Target, a globin domain-containing protein from Bacteroidota: MKPEQIKLVKKTWKILMGINPTIIGDAFYSKLFTDHPAIRKLFPSDMNQQYIKLVDMLTSIIMNLDHLESVSEEIIAMSNRHTGYGVKPAHYEMVRSALLWTLQKGLGAEWSDDIENAWIACYQSLADTMIQNS

Starting antibody Fv: VH: QVQLVQSGAEVKKPGASVKVSCKASGYTEGVDFFHWVRQAPGQGLEWMGRIIDDFDLIKYAPRLQDRVTMTRDTSTSTVYMELSSLRSEDTAVYYCARGIGGASGSFQYWGQGTTVTVSS VL: DVVMTQSPLSLPVTLGQPASISCKSSQSLDDNGFFTYLNWFQQRPGQSPRRLIYEVSKRDSGVPDRFSGSGSGTDFTLKISRVEAEDVGVYYCMQANYFPSTFGQGTRLEIK

Binder residues carry HC (heavy chain) or LC (light chain), and unprefixed residues belong to the target. Numbering is sequential along each chain.

The site spanned helical stretches around K7 to I15, I23 to S30 and W101 to L107, plus the loop from G108 to S112. The heavy chain faced the first stretch and E110, while the light chain covered the other two stretches and the backbone of A109. All structures and effects on binding described here were predicted computationally, and none was measured in a laboratory.

## Candidate 1: LC N97F and LC Y98L

With LC N97F and LC Y98L in CDR-L3, the candidate ranked far lower than the start. LC N97 had formed a backbone-to-backbone hydrogen bond with A109, while LC Y98 only grazed K105 and A109. The variant could not be placed reliably on the target, so its contacts were unknown and neither edit could be singled out.

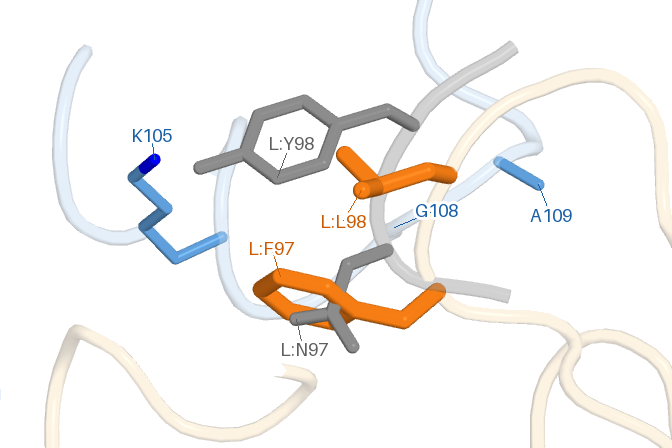
LC N97F and LC Y98L near K105, G108 and A109, with old side chains in gray, new ones in orange and target residues in blue. Each close-up shows one of several predicted models, with close polar atoms joined by dashes; a bond that most other predictions lack is treated as absent in the text.

## Candidate 2: LC A96V

LC A96V, in CDR-L3, was predicted to be harmless but no improvement, and was not kept. Valine preserved the backbone hydrogen bond to A109, and HC K59 gained one to the backbone of E110. A contact made through the main chain probably left some freedom in the side chain.

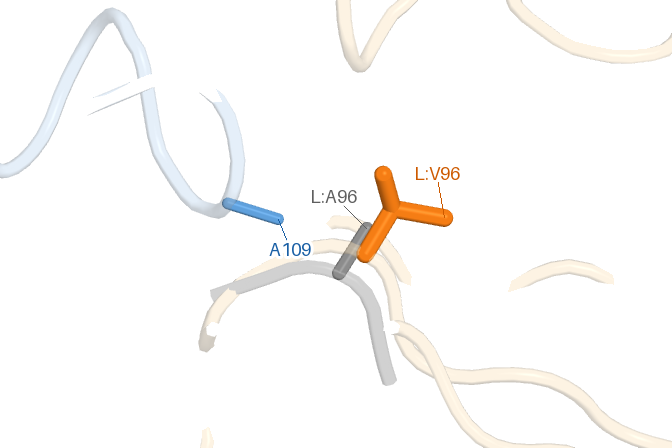
LC A96V beside the target's A109.

## Candidate 3: HC D53Q and HC G101A

Together, HC D53Q in CDR-H2 and HC G101A in CDR-H3 were expected to hurt. HC D53 had brushed K11, and HC G101 had lightly touched I15, G18 and I19. Neither replacement held a consistent contact. Losing a negative charge near lysine, or glycine's flexibility, may have mattered, but such faint contacts did not settle the cause.

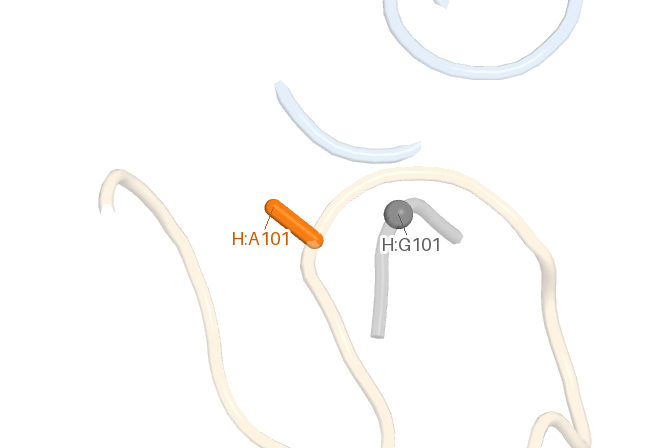
HC G101A, with no target residue close enough to be drawn.

## Candidate 4: LC F35E

The modelled interaction became much weaker with LC F35E. This CDR-L1 phenylalanine had rested against I24, A27, K105 and G106, bridging two helices, and the glutamate variant had no dependable binding arrangement. A charged group was probably a poor substitute for a ring on this largely nonpolar patch, even with K105 nearby.

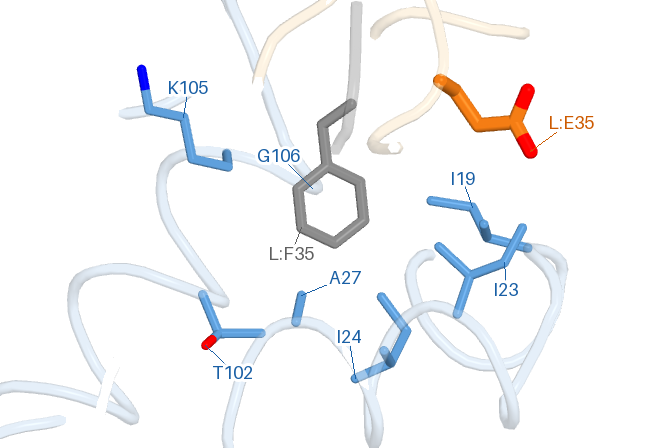
LC F35E among I19, I23, I24, A27, T102, K105 and G106.

## Candidate 5: LC Y37L and LC F99R

Combining LC Y37L in CDR-L1 with LC F99R in CDR-L3 was predicted to be very harmful, leaving the start as the running best. LC Y37 had lain over G106 and G108 and hydrogen-bonded to the G106 backbone, while LC F99 just reached A109. No trustworthy placement emerged for the variant. Leucine could not supply that hydrogen bond, though the new arginine may also have contributed.

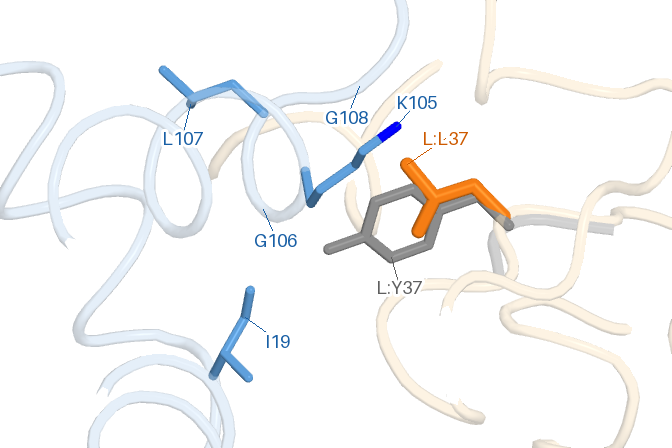
LC Y37L near I19 and the stretch from K105 to G108.

## Candidate 6: HC F55D

HC F55D, in CDR-H2, ranked higher and became the running best. Phenylalanine had leaned on K7 and K11, whereas aspartate made no persistent contact in this candidate. Elsewhere, LC D31 gained a hydrogen bond to W101. An acid plausibly suited the two nearby lysines better than a ring did, although its direct contacts did not explain the gain.

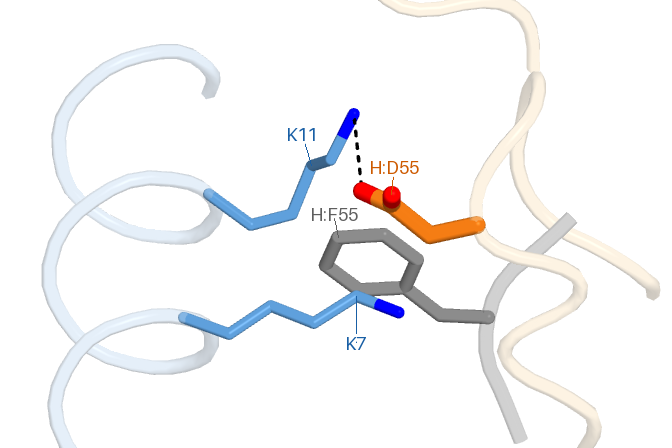
HC F55D with the target's K7 and K11.

## Candidate 7: LC F35E

Applied to the design carrying HC F55D, LC F35E ranked far lower and was dropped. The ring had contacted I24, A27, T102, K105 and G106, and with glutamate the binder's position was again uncertain. The same result in two backgrounds suggested a real preference for a nonpolar group here.

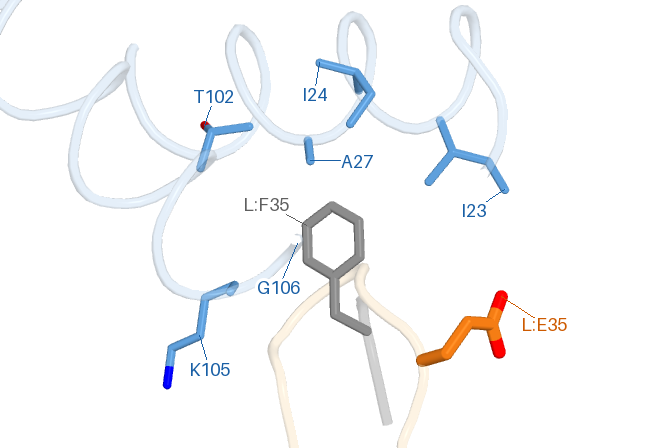
LC F35E among I23, I24, A27, T102, K105 and G106.

## Candidate 8: HC A103P

HC A103P, in CDR-H3, was expected to help and joined HC F55D in the running best. Alanine had no lasting contact with the target, but proline settled against L107. The added nonpolar contact was a likely reason, and proline may also have stiffened this glycine-rich loop in a useful shape.

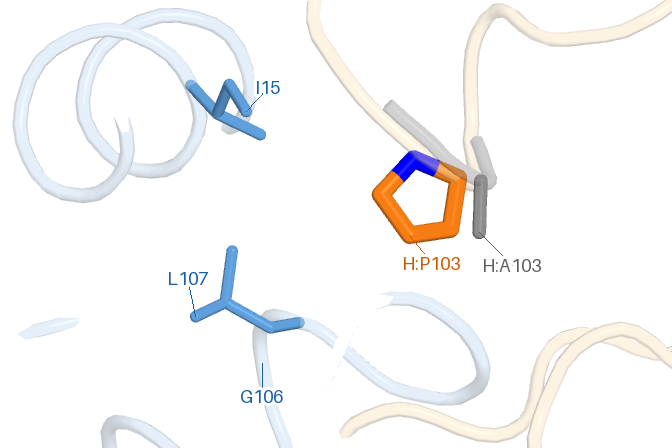
HC A103P near I15, G106 and L107.

## Candidate 9: LC D31V and LC A96T

LC D31V in CDR-L1 and LC A96T in CDR-L3 left the modelled interaction about unchanged and were not carried forward. LC D31 had touched W101 and K105 and hydrogen-bonded to W101. Valine kept only nonpolar contact with W101, and LC N32 lost touch with that residue. LC T96 retained the backbone bond to A109. The lost contacts seemed dispensable, unless one edit offset the other.

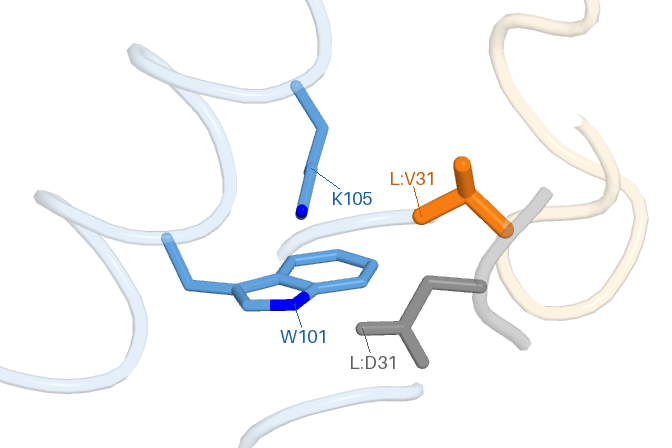
LC D31V beside W101 and K105.

## Candidate 10: HC L57Y and LC F35V

The pair HC L57Y and LC F35V ranked far below the running best. HC L57, in CDR-H2, had sat against K11, and LC F35 had occupied its patch between the helices. The new complex could not be modelled with confidence. Valine, though nonpolar, may have been too short to replace the ring, but its effect could not be separated from the tyrosine's.

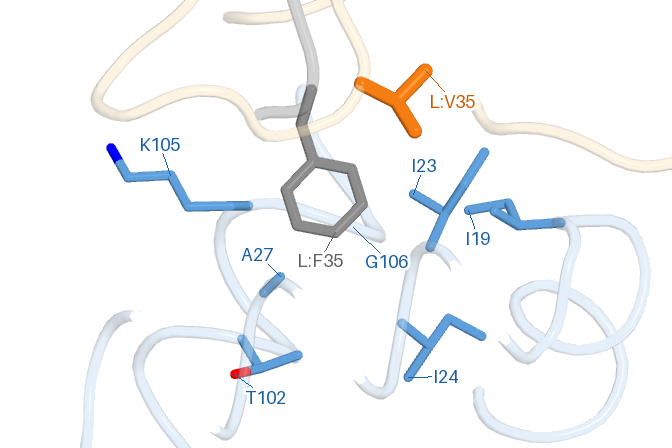
LC F35V among I19, I23, I24, A27, T102, K105 and G106.

## Candidate 11: LC F99L

On its own, LC F99L was predicted to be very harmful and was not kept. Both side chains contacted A109, so the local contact did not explain the drop. However, HC K59 lost its hydrogen bonds to the backbone of A109, E110 and W111, while LC F34 picked up I23. The aromatic ring may have helped hold the two binder chains in register with the target loop.

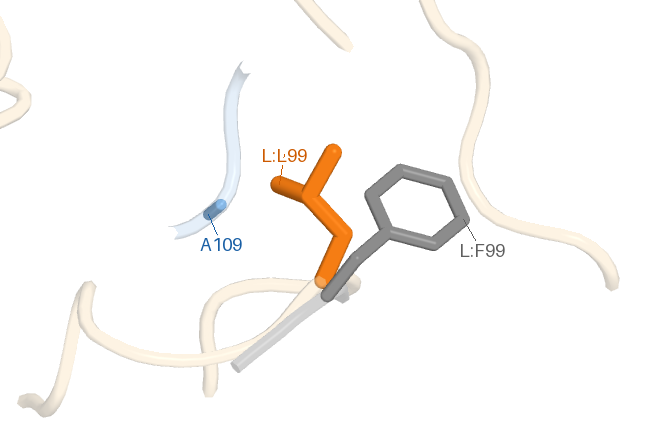
LC F99L beside A109, with the old binder laid onto the new pose.

## Candidate 12: HC L57D and HC S106Y

With HC L57D in CDR-H2 and HC S106Y in CDR-H3, the modelled interaction got stronger, and both entered the running best. Where leucine had simply rested on K11, aspartate formed a salt bridge. Serine had lacked a regular partner, whereas tyrosine lay against E110 and hydrogen-bonded to it. LC F35 also reached I19, although HC V31 lost K11 and HC K59 lost its bond to the W111 backbone. Each edit gave a charged target residue a suitable polar partner, so either or both could have produced the gain.

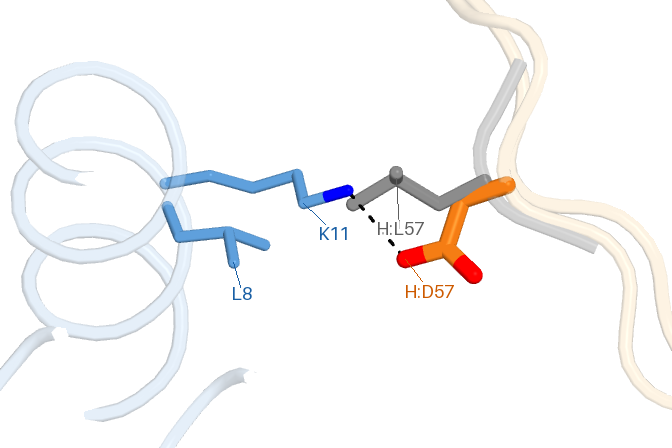
HC L57D with the target's L8 and K11.

## Candidate 13: HC R50S and LC N97P

HC R50S with LC N97P was expected to hurt badly, and the running best stood. HC R50, in CDR-H2, had formed a salt bridge with E110, and LC N97 a backbone hydrogen bond with A109. The variant gave no reliable complex. Serine lacks arginine's charge and reach, while proline constrains the backbone and has no amide hydrogen, so both were plausible causes.

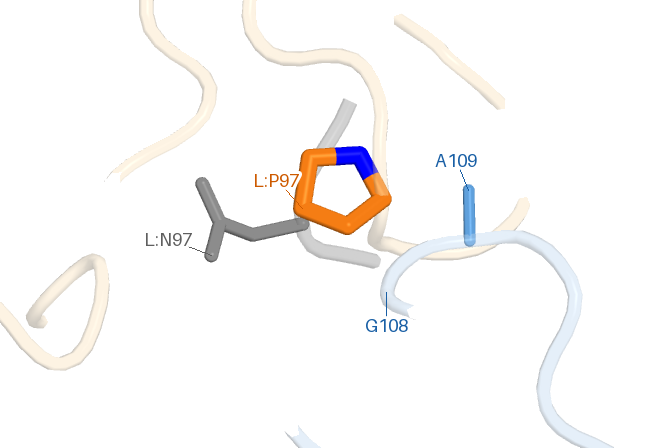
LC N97P near G108 and A109, with the variant laid onto the earlier design's pose.

## Candidate 14: LC Y37S and LC A96S

The candidate carrying LC Y37S and LC A96S ranked far lower and was set aside. LC S37 made none of tyrosine's contacts with G106 and G108, and LC D31 lost its hydrogen bond to W101. LC S96 kept the backbone bond to A109. Since that position had tolerated other small residues, loss of the tyrosine was the likelier cause, though it was not tested alone.

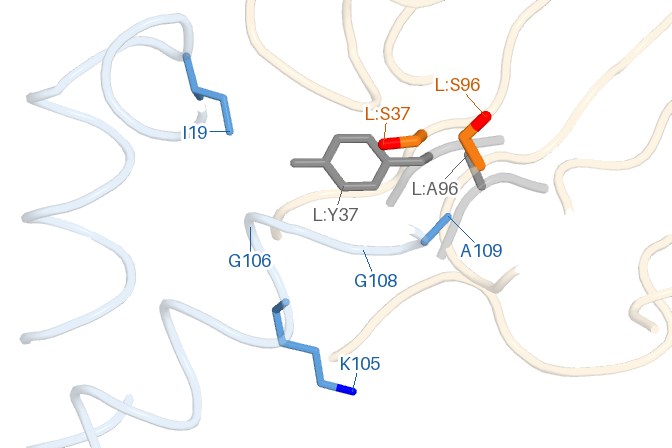
LC Y37S and LC A96S near I19, K105, G106, G108 and A109.

## Candidate 15: HC G102S and HC G105Y

HC G102S and HC G105Y, both in CDR-H3, were predicted to be neutral together and were not adopted. HC G102 had skimmed I15, and serine there met I19. HC G105 had no stable contact, and tyrosine only grazed G18. HC D55 also gained contact with K7. These additions apparently offered too little to change the ranking.

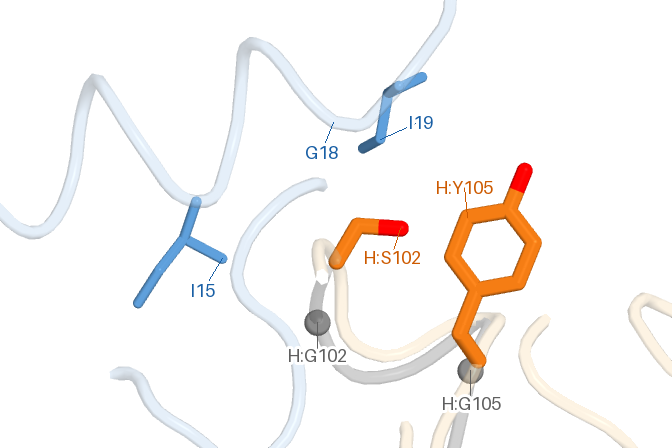
HC G102S and HC G105Y near I15, G18 and I19.

## The overall best and what the target favored

Candidate 12 was the overall best and ranked far higher than the start. It carried HC F55D, HC L57D, HC A103P and HC S106Y with an unchanged light chain, and its interface was predicted with confidence.

Final sequence: VH: QVQLVQSGAEVKKPGASVKVSCKASGYTEGVDFFHWVRQAPGQGLEWMGRIIDDDDDIKYAPRLQDRVTMTRDTSTSTVYMELSSLRSEDTAVYYCARGIGGPSGYFQYWGQGTTVTVSS VL: DVVMTQSPLSLPVTLGQPASISCKSSQSLDDNGFFTYLNWFQQRPGQSPRRLIYEVSKRDSGVPDRFSGSGSGTDFTLKISRVEAEDVGVYYCMQANYFPSTFGQGTRLEIK

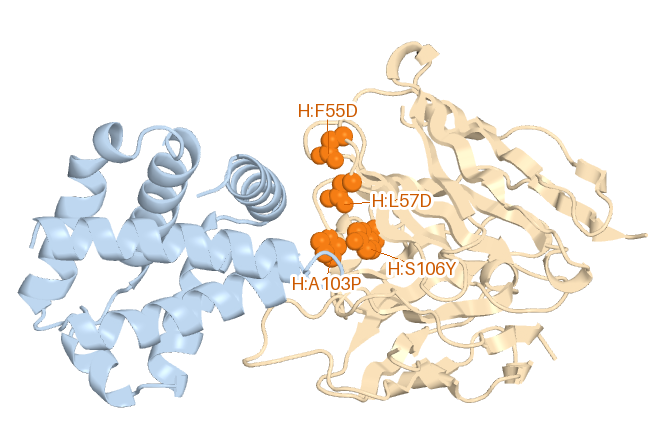
The whole final complex, with the target in pale blue, the binder in pale orange and side chains that differ from the start as orange spheres.

On the light chain, the predictions favored keeping the aromatic residues LC F35 between the helices bearing I24 and G106, LC Y37 with its hydrogen bond to the G106 backbone, and LC F99 near A109. LC A96 and LC N97 held A109 through their backbones, and valine or threonine appeared acceptable at LC position 96.

On the heavy chain, they favored complementary charge: HC D55 and HC D57 both formed salt bridges with K11 in the final model, as HC R50 did with E110. Around E110 they also favored a compact nonpolar HC P103 against L107, HC K59 bonding to the loop backbone, and a hydrogen-bonding ring at HC Y106, though that was assessed only alongside HC D57.

The predictions argued most directly against an acid at LC position 35 and leucine at LC position 99. Paired edits also cautioned against shrinking LC F35 or LC Y37, removing the charge of HC R50, placing phenylalanine or proline at LC position 97, and combining HC D53Q with HC G101A.